Mutating a minibinder against a DUF924 domain-containing protein

The starting design is a helical minibinder of 73 residues, modelled against a DUF924 domain-containing protein from Enterobacterales, or possibly one domain of it. All structures and binding effects described here are computed, and experiments would be needed to confirm them.

Target sequence: MEYMPLLEFWFHDQHRPLWFSRNDDFDAQCKHRFYPLWQAACRGELFHWRDRPQGRLAEIVLLDQLSRNLNRNDARAWQQDGMALILSQELVYQPMWNDLNSNEQGVSLLPMMHAESRVIHQEAERLFTALNEPGFLNAEIKHRAIIERFGRYPHRNSLLGRNSTPDEVEWLKHNKGF

Starting binder sequence: SPTEELEDIAENSKNPKEVEERADEFLENSGLDGAEAYDAFKEAEKRLKAKGVDEEKLEALKAIAYSFNYMFL

Co-folded model of the target and the binder:
């Protein structure tokens, strides 16, 4: 299985705006083209991609991003977050990470932004600060504020079968998921 | 239009900090999704550059628009 078609698809200029919204047609394209590849990634079968920074990035995109496109309103959107986090850590401290452009580097860090861990967000803020891309750091600061307050993302509670605290219930009245 | 609102914010704010405050408030209350906000910002940026608006204000607007977008990732 080859990773370049996925990267060309995901980073295409016409597809980049679609990262930021729900779009049923885009999600259908993700499923039609990449569902078997996503399944292989979920089983850890794409380990041979890890020889190259682009292959490592592609594996992270499958597990962190396509999991969301393929599993709307479903806890499976987050089921692979742990594997994506480890792969992000195994990439971003390697010299090969510097061969990626800054936008690709930002995408490779997103598993840290999605982690329900105060410790991970402390490191994530340092890494996004060093990245110096206009939007990534600000988004990390907003994500970290939620984790510092609650220790988790309350908008995930219902689908994960987690009981919300009264403070989280109040917060959810005024805050949409992401 | 969302483009015109973002353009007005950058043109008529006193400084980059005010751009940030007004843009963040606008986008959070706009009901826009990420793609809509991205498209509105790209068109506003094009118009503002054509008018010669201050670079620090443009960068402030860009930072807030991209931050809003990345909340959807």
């Amino acid at each position: 299985m080859e990773y370049m078609p996925l990267l060309e698809f995901w980073f295409h200029d016409q597809h980049r705006p679609l990262w930021f919204s729900r779009n049923d047609d885009f999600d259908a394209q993700c499923k039609h083209r990449f569902y078997p590849l996503w399944q292989a990634a979920c089983r850890g079968e794409l380990f041979h991609w890890r020889d190259r920074p682009q292959g490592r990035l592609a594996e992270i995109v499958l597990l962190d991003q396509l999991s969301r496109n393929l599993n709307r309103n479903d806890a499976r959107a987050w089921q692979q977050d742990g594997m994506a986090l480890i792969l992000s850590q195994e990439l971003v401290y390697q010299p090969m990470w510097n061969d990626l452009n800054s936008n690709e580097q930002g995408v490779s860090l997103l598993p840290m932004m999605h982690a329900e861990s105060r410790v991970i967000h402390q490191e994530a803020e340092r890494l996004f600060t060093a990245l110096n891309e206009p939007g990534f750091l600000n988004a990390e600061i907003k994500h970290r504020a939620i984790i510092e307050r609650f220790g988790r993302y309350p908008h995930r509670n219902s689908l994960l079968g987690r009981n919300s605290t009264p403070d989280e219930v109040e917060w959810l009245k005024h805050n949409k998921g992401f | 239009s969302p483009t015109e609102e973002l353009e007005d914010i950058a043109e008529n704010s006193k400084n980059p900090k005010e751009v940030e405050e007004r843009a963040d408030e606008f986008l959070e209350n706009s009901g826009l999704d990420g793609a809509e906000a991205y498209d509105a910002f790209k068109e506003a940026e094009k118009r503002l550059k054509a008018k010669g608006v201050d670079e620090e204000k443009l960068e402030a607007l860009k930072a807030i628009a991209y931050s809003f977008n990345y909340m959807f990732l």

The binder meets the target mainly through its last three helices. From helix 2, Asp24 and Glu28 form salt bridges with the target's Lys142. The loop residue Asp33 rests on target Ser21. In helix 3, Gly34 makes a backbone-to-backbone hydrogen bond with target Phe20, and Tyr38 lies against the target's Pro17 and Phe20.

In helix 4, Lys62 and Tyr66 contact target Pro134, and Ser67 contacts target Asn138. The binder's Asn69, Tyr70, Phe72 and terminal Leu73 gather around target Phe20, with Tyr70 also hydrogen bonding to target Arg16. Met71 reaches the target's Ala139, Lys142, His143 and Phe178. Leu73 also touches the target's Trp19 and Leu110, and its backbone hydrogen bonds to the target's Gln65 and His114.

Each design is made from the best one so far, the current lead, and compared with it.

Design 1. Mutating Glu28 to Leu decreases predicted affinity. The glutamate in helix 2 pairs with the target's Lys142, and an uncharged leucine cannot make that salt bridge. The mutant has no reliable modelled pose, so the lost charge pair is only a likely explanation. The starting design remains the current lead.

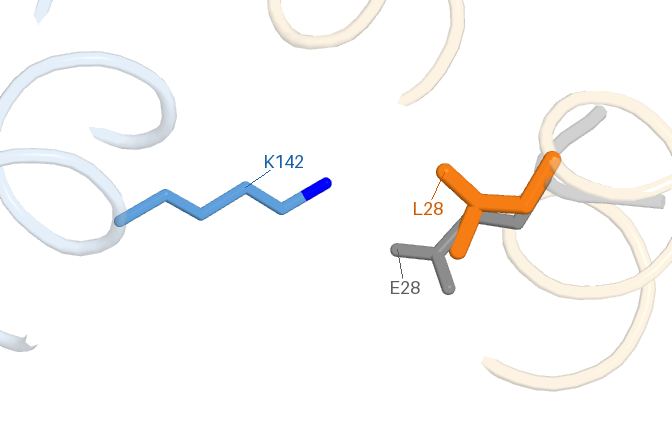
Glu28 to Leu beside target Lys142, with the old side chain in gray, the new one in orange and target residues in blue. In every panel, a dashed line is a polar contact in that particular model; the text goes by what most predictions agree on, which may be fewer bonds.

Design 2. With Ala63 to Lys, predicted affinity increases sharply. The alanine in helix 4 only grazes the target's Pro134, Gly135 and Asn138, and the lysine just grazes the first two. New contacts appear in helix 3 instead: the Ala35 backbone hydrogen bonds to that of target Phe20, and Tyr38 reaches target Arg16. The binder may be seated slightly better, but the lysine's own contacts do not explain the gain. This design becomes the current lead.

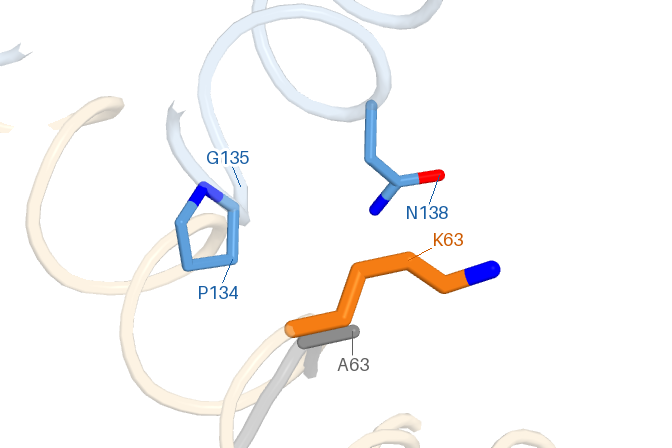
Ala63 to Lys with the target's Pro134, Gly135 and Asn138.

Design 3. Ala35 to Glu brings a large decrease in predicted affinity. The alanine, early in helix 3, binds target Phe20 through its backbone, which glutamate could in principle do too. The mutant cannot be placed with confidence, leaving the cause unclear. Ala35 stays in the current lead.

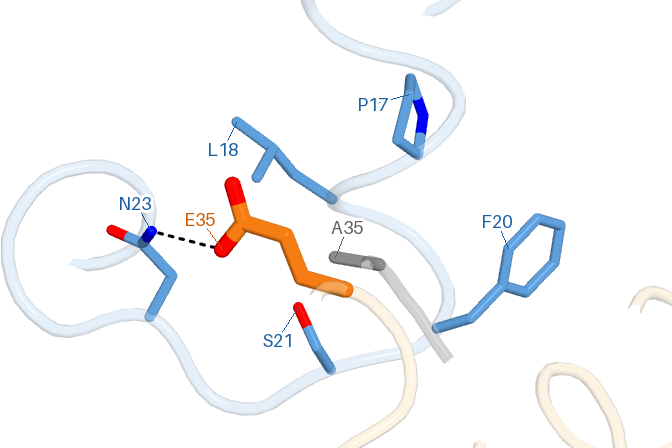
Ala35 to Glu near the target's Pro17, Phe20 and Ser21.

Design 4. When Tyr38 is changed to His, predicted affinity decreases steeply. The tyrosine in helix 3 spans the target's Arg16, Pro17 and Phe20, whereas histidine reaches only the latter two. A smaller, more polar ring probably covers this patch less well. Tyr38 is retained.

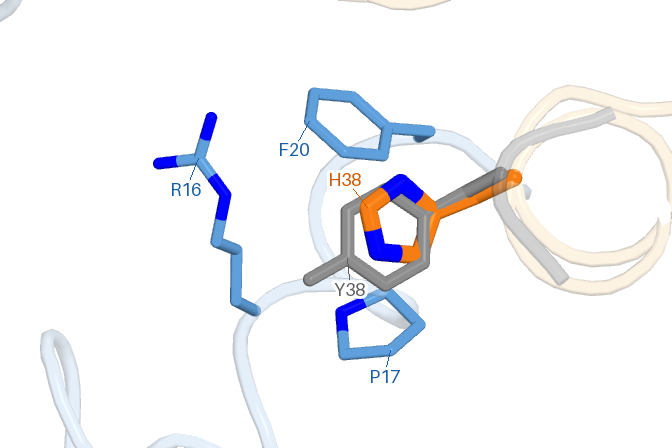
Tyr38 to His with the target's Arg16, Pro17 and Phe20.

Design 5. Tyr70 to Phe greatly decreases predicted affinity. Phenylalanine keeps this helix 4 position's contacts with the target's Phe20, Gly135 and Phe136, and adds Trp19 and Ala139. Without a hydroxyl, however, it can only lean on target Arg16, where tyrosine makes a hydrogen bond. The binder's Gly34, Ala35 and Tyr38 also lose their hold on target Phe20. The hydroxyl may therefore help position the wider interface, and the mutation is dropped.

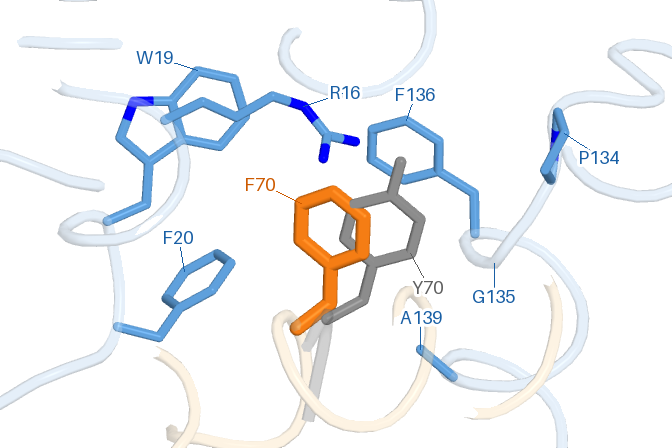
Tyr70 to Phe among the target's Arg16, Trp19, Phe20, Gly135, Phe136 and Ala139.

Design 6. Predicted affinity decreases heavily with Met71 to Asn. Near the end of helix 4, the long, flexible methionine fits against the target's Ala139, Lys142, His143 and Phe178. A short, polar asparagine probably cannot fill that space, although the mutant's pose is too uncertain to show this. Met71 stays.

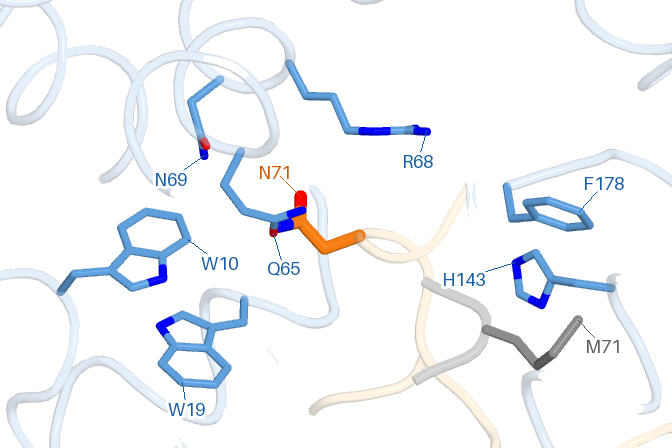
Met71 to Asn, overlaid on the current lead's pose, with target residues including Trp19, His143 and Phe178.

Design 7. Changing Asp33 to Glu causes a steep decrease in predicted affinity. In the current lead, this loop aspartate only brushes the target's Phe20 and Ser21. Glutamate keeps the charge and adds one carbon, yet yields no dependable pose. Such slight contacts do not account for the loss, and the mutation is set aside.

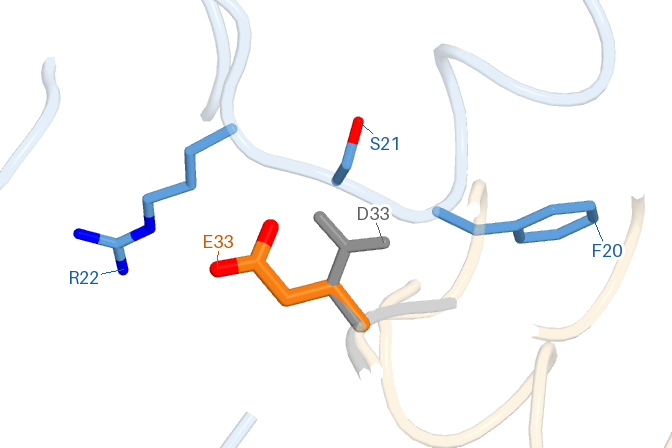
Asp33 to Glu, overlaid on the current lead's pose, near the target's Phe20, Ser21 and Arg22.

Design 8. For Tyr70 to Val, predicted affinity decreases by a wide margin. Valine is hydrophobic, but it lacks both the ring that lies against the target's Phe20, Gly135 and Phe136 and the hydroxyl that bonds to target Arg16. Those absences plausibly explain the result, though the mutant's placement is uncertain. The current lead is unchanged.

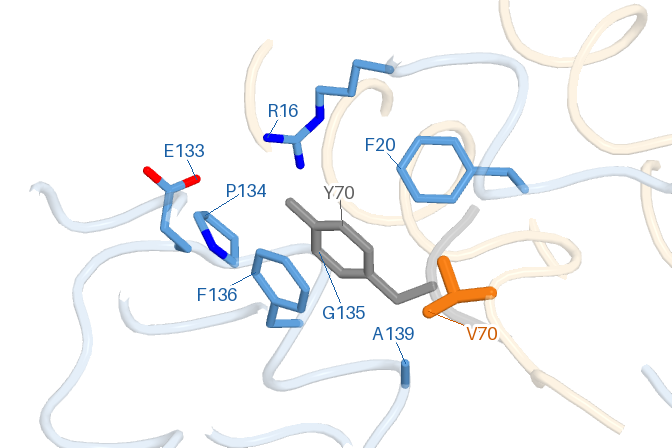
Tyr70 to Val with the target's Arg16, Phe20, Gly135 and Phe136.

Design 9. Ser67 to Tyr decreases predicted affinity severely. In the current lead, this helix 4 serine sits against the target's Gly135 and Asn138, hydrogen bonding to Asn138 and to the backbone of target Ala139. A bulky ring probably cannot fit so close to the target's main chain, but there is no trustworthy pose to check. Ser67 is kept.

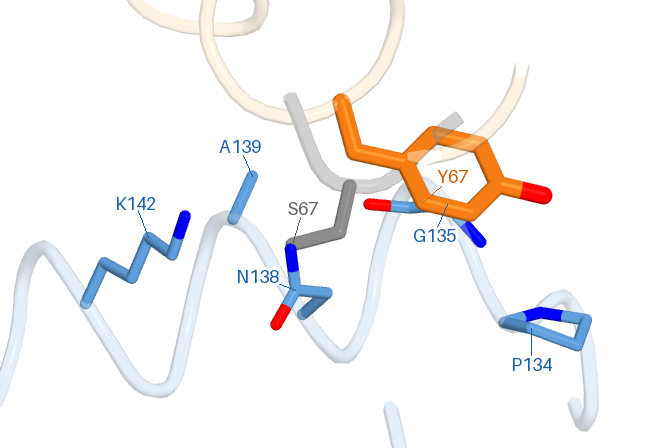
Ser67 to Tyr beside the target's Gly135, Asn138 and Ala139.

Design 10. With Asp33 to Ser, predicted affinity decreases substantially. The aspartate's faint contacts with the target's Phe20 and Ser21 give way to no consistent contact, and the binder's Tyr38 loses target Arg16. Since glutamate also fares poorly, charge alone is not the explanation. Aspartate often stabilizes the start of a helix and may do so for helix 3, though the contacts do not establish this. Asp33 remains.

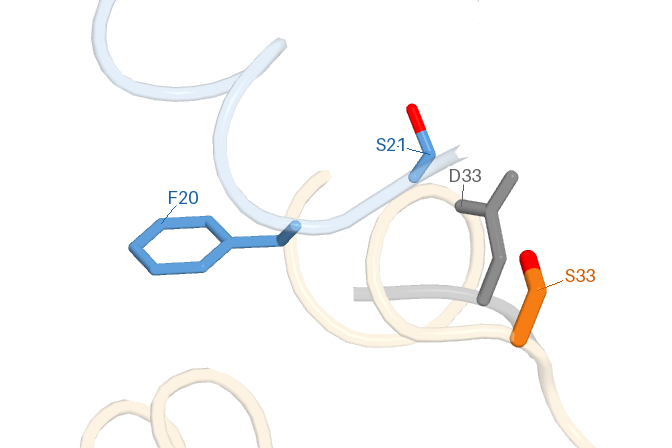
Asp33 to Ser with the target's Phe20 and Ser21.

Design 11. A large decrease in predicted affinity follows Ser67 to Asn. Asparagine still touches target Asn138, but it loses the serine's contact with target Gly135 and both of its hydrogen bonds. Elsewhere, Ala35 gains target Ser21 and Leu73 gains target Phe136, while Tyr38 comes off the target's Arg16 and Phe20. Even a modestly larger polar group seems to upset the fit, and the current lead stands.

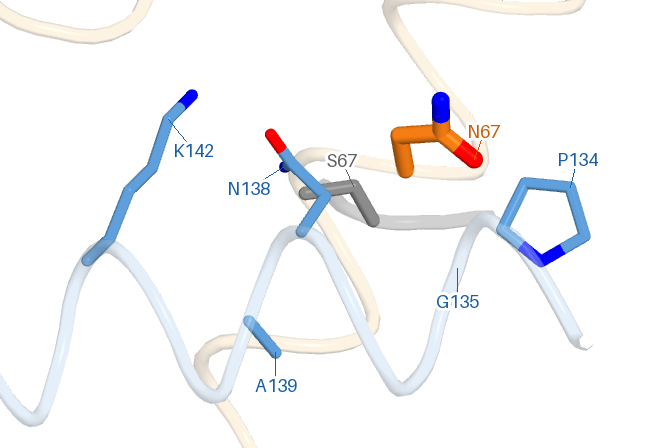
Ser67 to Asn next to the target's Gly135, Asn138 and Ala139.

Design 12. Mutating Tyr70 to Asn decreases predicted affinity sharply. Asparagine can form hydrogen bonds, but it is probably too short to reach target Arg16 as tyrosine does, and it has no ring to lay against target Phe20. No convincing pose emerges. Together with the phenylalanine and valine results, this suggests the site needs both ring and hydroxyl, and Tyr70 stays.

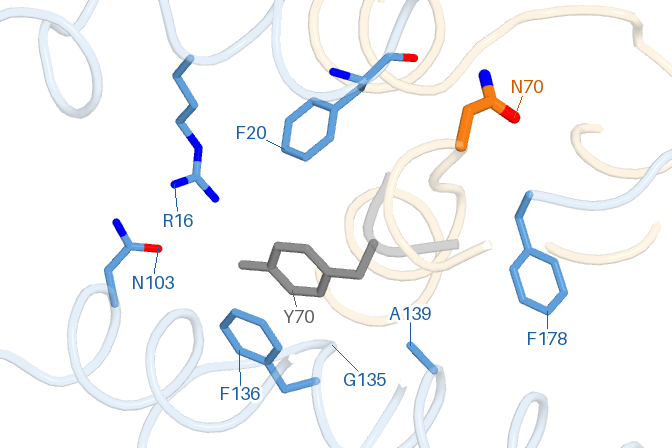
Tyr70 to Asn, overlaid on the current lead's pose, with the target's Arg16, Phe20, Gly135 and Phe136.

Design 13. Ala35 to Phe and Phe72 to Val together decrease predicted affinity greatly. The binder moves to a different pose. Phe35 lies on the target's Phe20, Ser21 and Arg22, without the alanine's backbone hydrogen bond. In helix 4, Val72 gives up target Phe20 and only skims the target's Arg68, Arg72 and Phe178. New salt bridges join Asp33 to target Arg22 and Glu36 to target Lys176. These apparently cannot offset the losses, which include the Gly34 backbone bond and Tyr38's contacts with the target's Arg16 and Pro17. The two mutations' effects cannot be separated, and neither is kept.

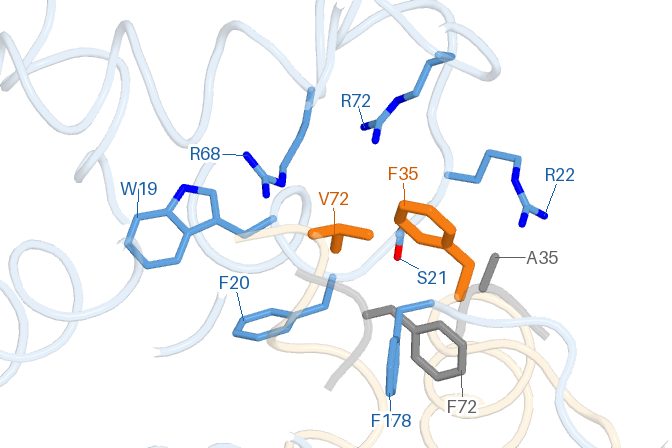
Ala35 to Phe and Phe72 to Val, with the earlier binder overlaid on the new pose, near the target's Phe20, Ser21, Arg22, Arg68, Arg72 and Phe178.

Design 14. Predicted affinity decreases strongly with Ile64 to Val. The isoleucine in helix 4 makes only glancing contact with target Asn138, and valine makes none consistently. That difference hardly explains so large a loss, which might instead reflect packing within the binder. Ile64 is retained.

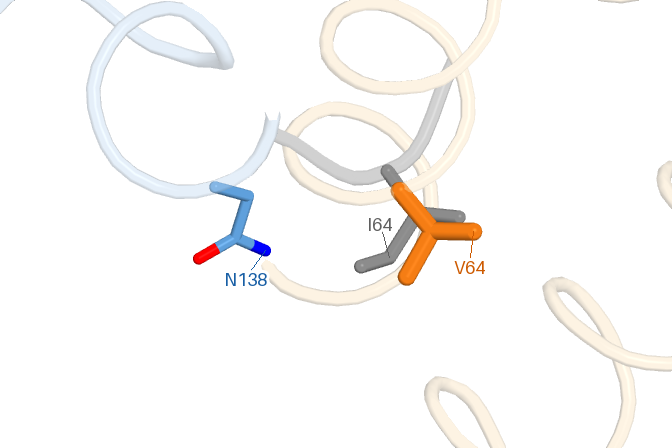
Ile64 to Val near target Asn138.

Design 15. When Asp39 is mutated to Tyr, predicted affinity increases. The aspartate in helix 3 scarcely reaches target Pro17, while the tyrosine settles against it. Aromatic rings pair well with proline rings, which probably accounts for the gain. This design, carrying Lys63 and Tyr39, becomes the current lead.

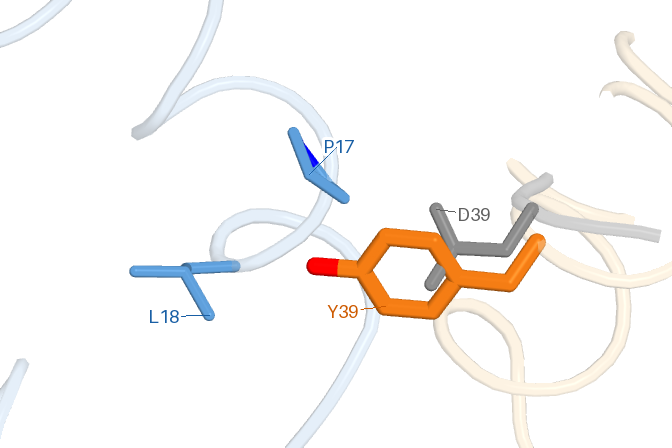
Asp39 to Tyr with the target's Pro17 and Leu18.

Design 16. Combining Ile64 to Phe with Phe72 to Leu produces a large decrease in predicted affinity. Phe64 makes fuller contact with target Asn138 than isoleucine does, but Leu72 leaves target Phe20 and only brushes target His143. The binder shifts, bringing Ala35 onto target Pro17 and Lys63 onto the target's Pro134 and Asn138. Ser67 loses its hydrogen bond to target Ala139, and Tyr70 loses both its bond to target Arg16 and its contact with target Gly135. Those losses probably dominate, though either mutation could be responsible. Both are discarded.

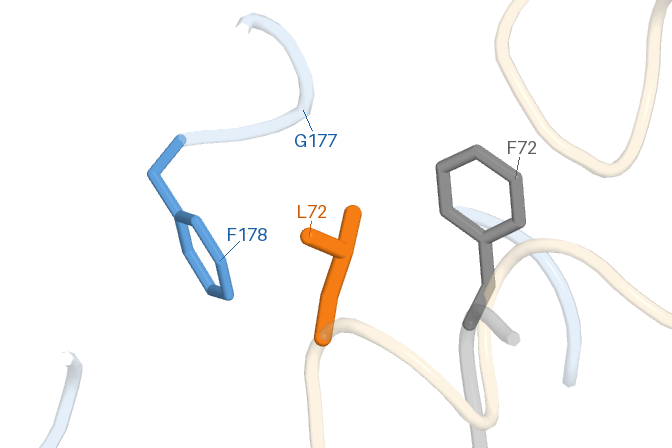
Phe72 to Leu, with the earlier binder overlaid on the new pose, near the target's Gly177 and Phe178.

Design 17. With Ala35 to Glu and Asn69 to Met, predicted affinity increases. In the current lead, Ala35 only grazes the target's Pro17, Phe20 and Ser21. Glu35 rests on Pro17 and Ser21, hydrogen bonds to Ser21, and makes a backbone-to-backbone bond with Phe20. In helix 4, Met69 contacts target Phe20 as asparagine does, but offers that ring a more hydrophobic partner. Glu35 fared badly in design 3, without Tyr39 or Met69, so its effect seems to depend on context, and neither mutation can be credited alone. Both join the current lead.

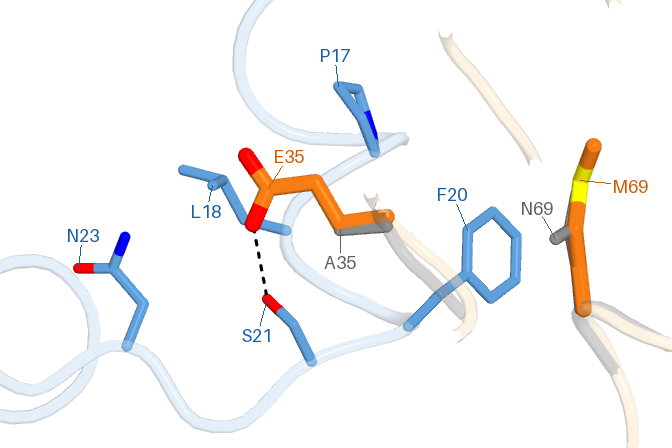
The design with Ala35 to Glu and Asn69 to Met, shown with the target's Pro17, Phe20 and Ser21.

Design 18. Ser67 to Leu decreases predicted affinity considerably. The serine touches target Gly135 and hydrogen bonds to the backbone of target Ala139. Leucine spreads over the target's Pro134, Gly135 and Asn138 but cannot make that bond. Although Leu73 gains target Phe136, Gly34 loses its bond to target Phe20, and Glu35 and Tyr39 both leave target Pro17. As with tyrosine and asparagine, extra bulk here probably disturbs the binder's seating. Ser67 stays.

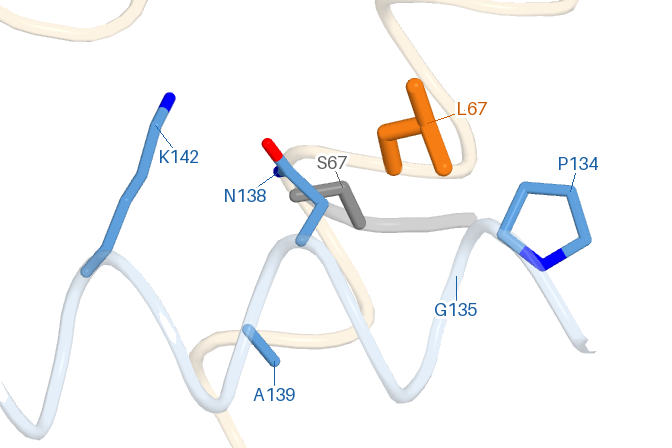
Ser67 to Leu against the target's Pro134, Gly135, Asn138 and Ala139.

The best design overall is design 17, which carries Ala35 to Glu, Asp39 to Tyr, Ala63 to Lys and Asn69 to Met. Its predicted affinity is far above that of the start, and its interface is modelled with confidence.

Final binder sequence: SPTEELEDIAENSKNPKEVEERADEFLENSGLDGEEAYYAFKEAEKRLKAKGVDEEKLEALKKIAYSFMYMFL

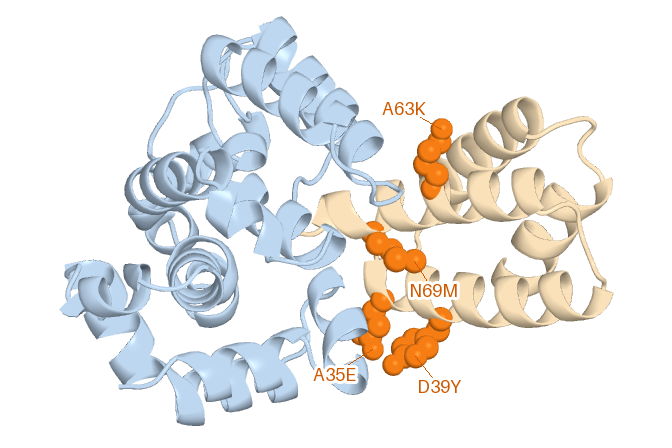
The final complex, with the target in pale blue, the binder in pale orange and side chains that differ from the start as orange spheres.

The predictions favor a binder that surrounds target Phe20 with aromatic and hydrophobic side chains, here Tyr38, Met69, Tyr70, Phe72 and Leu73, and bonds to its backbone through Gly34 and Glu35. Position 70 appears to need tyrosine, whose hydroxyl engages target Arg16. Target Pro17 suits aromatic rings at binder positions 38 and 39.

Along helix 4, the models prefer a small hydrogen-bonding serine at 67, a long hydrophobic methionine at 71, and lysine over alanine at 63, where the final design touches target Asn138. Acidic residues at 24 and 28 complement target Lys142, although only 28 was varied. Glu35 is favored only alongside Tyr39 and Met69.

The predictions argue against enlarging Ser67, shrinking Tyr38 or Met71, or removing the charge at Glu28. Asp33 and Ile64 are best left alone despite their slight contacts, and both paired changes that replace Phe72 fare poorly. Extra contacts at one position tend not to pay when they cost the binder its hydrogen bonds to the target's Arg16, Phe20 or Ala139.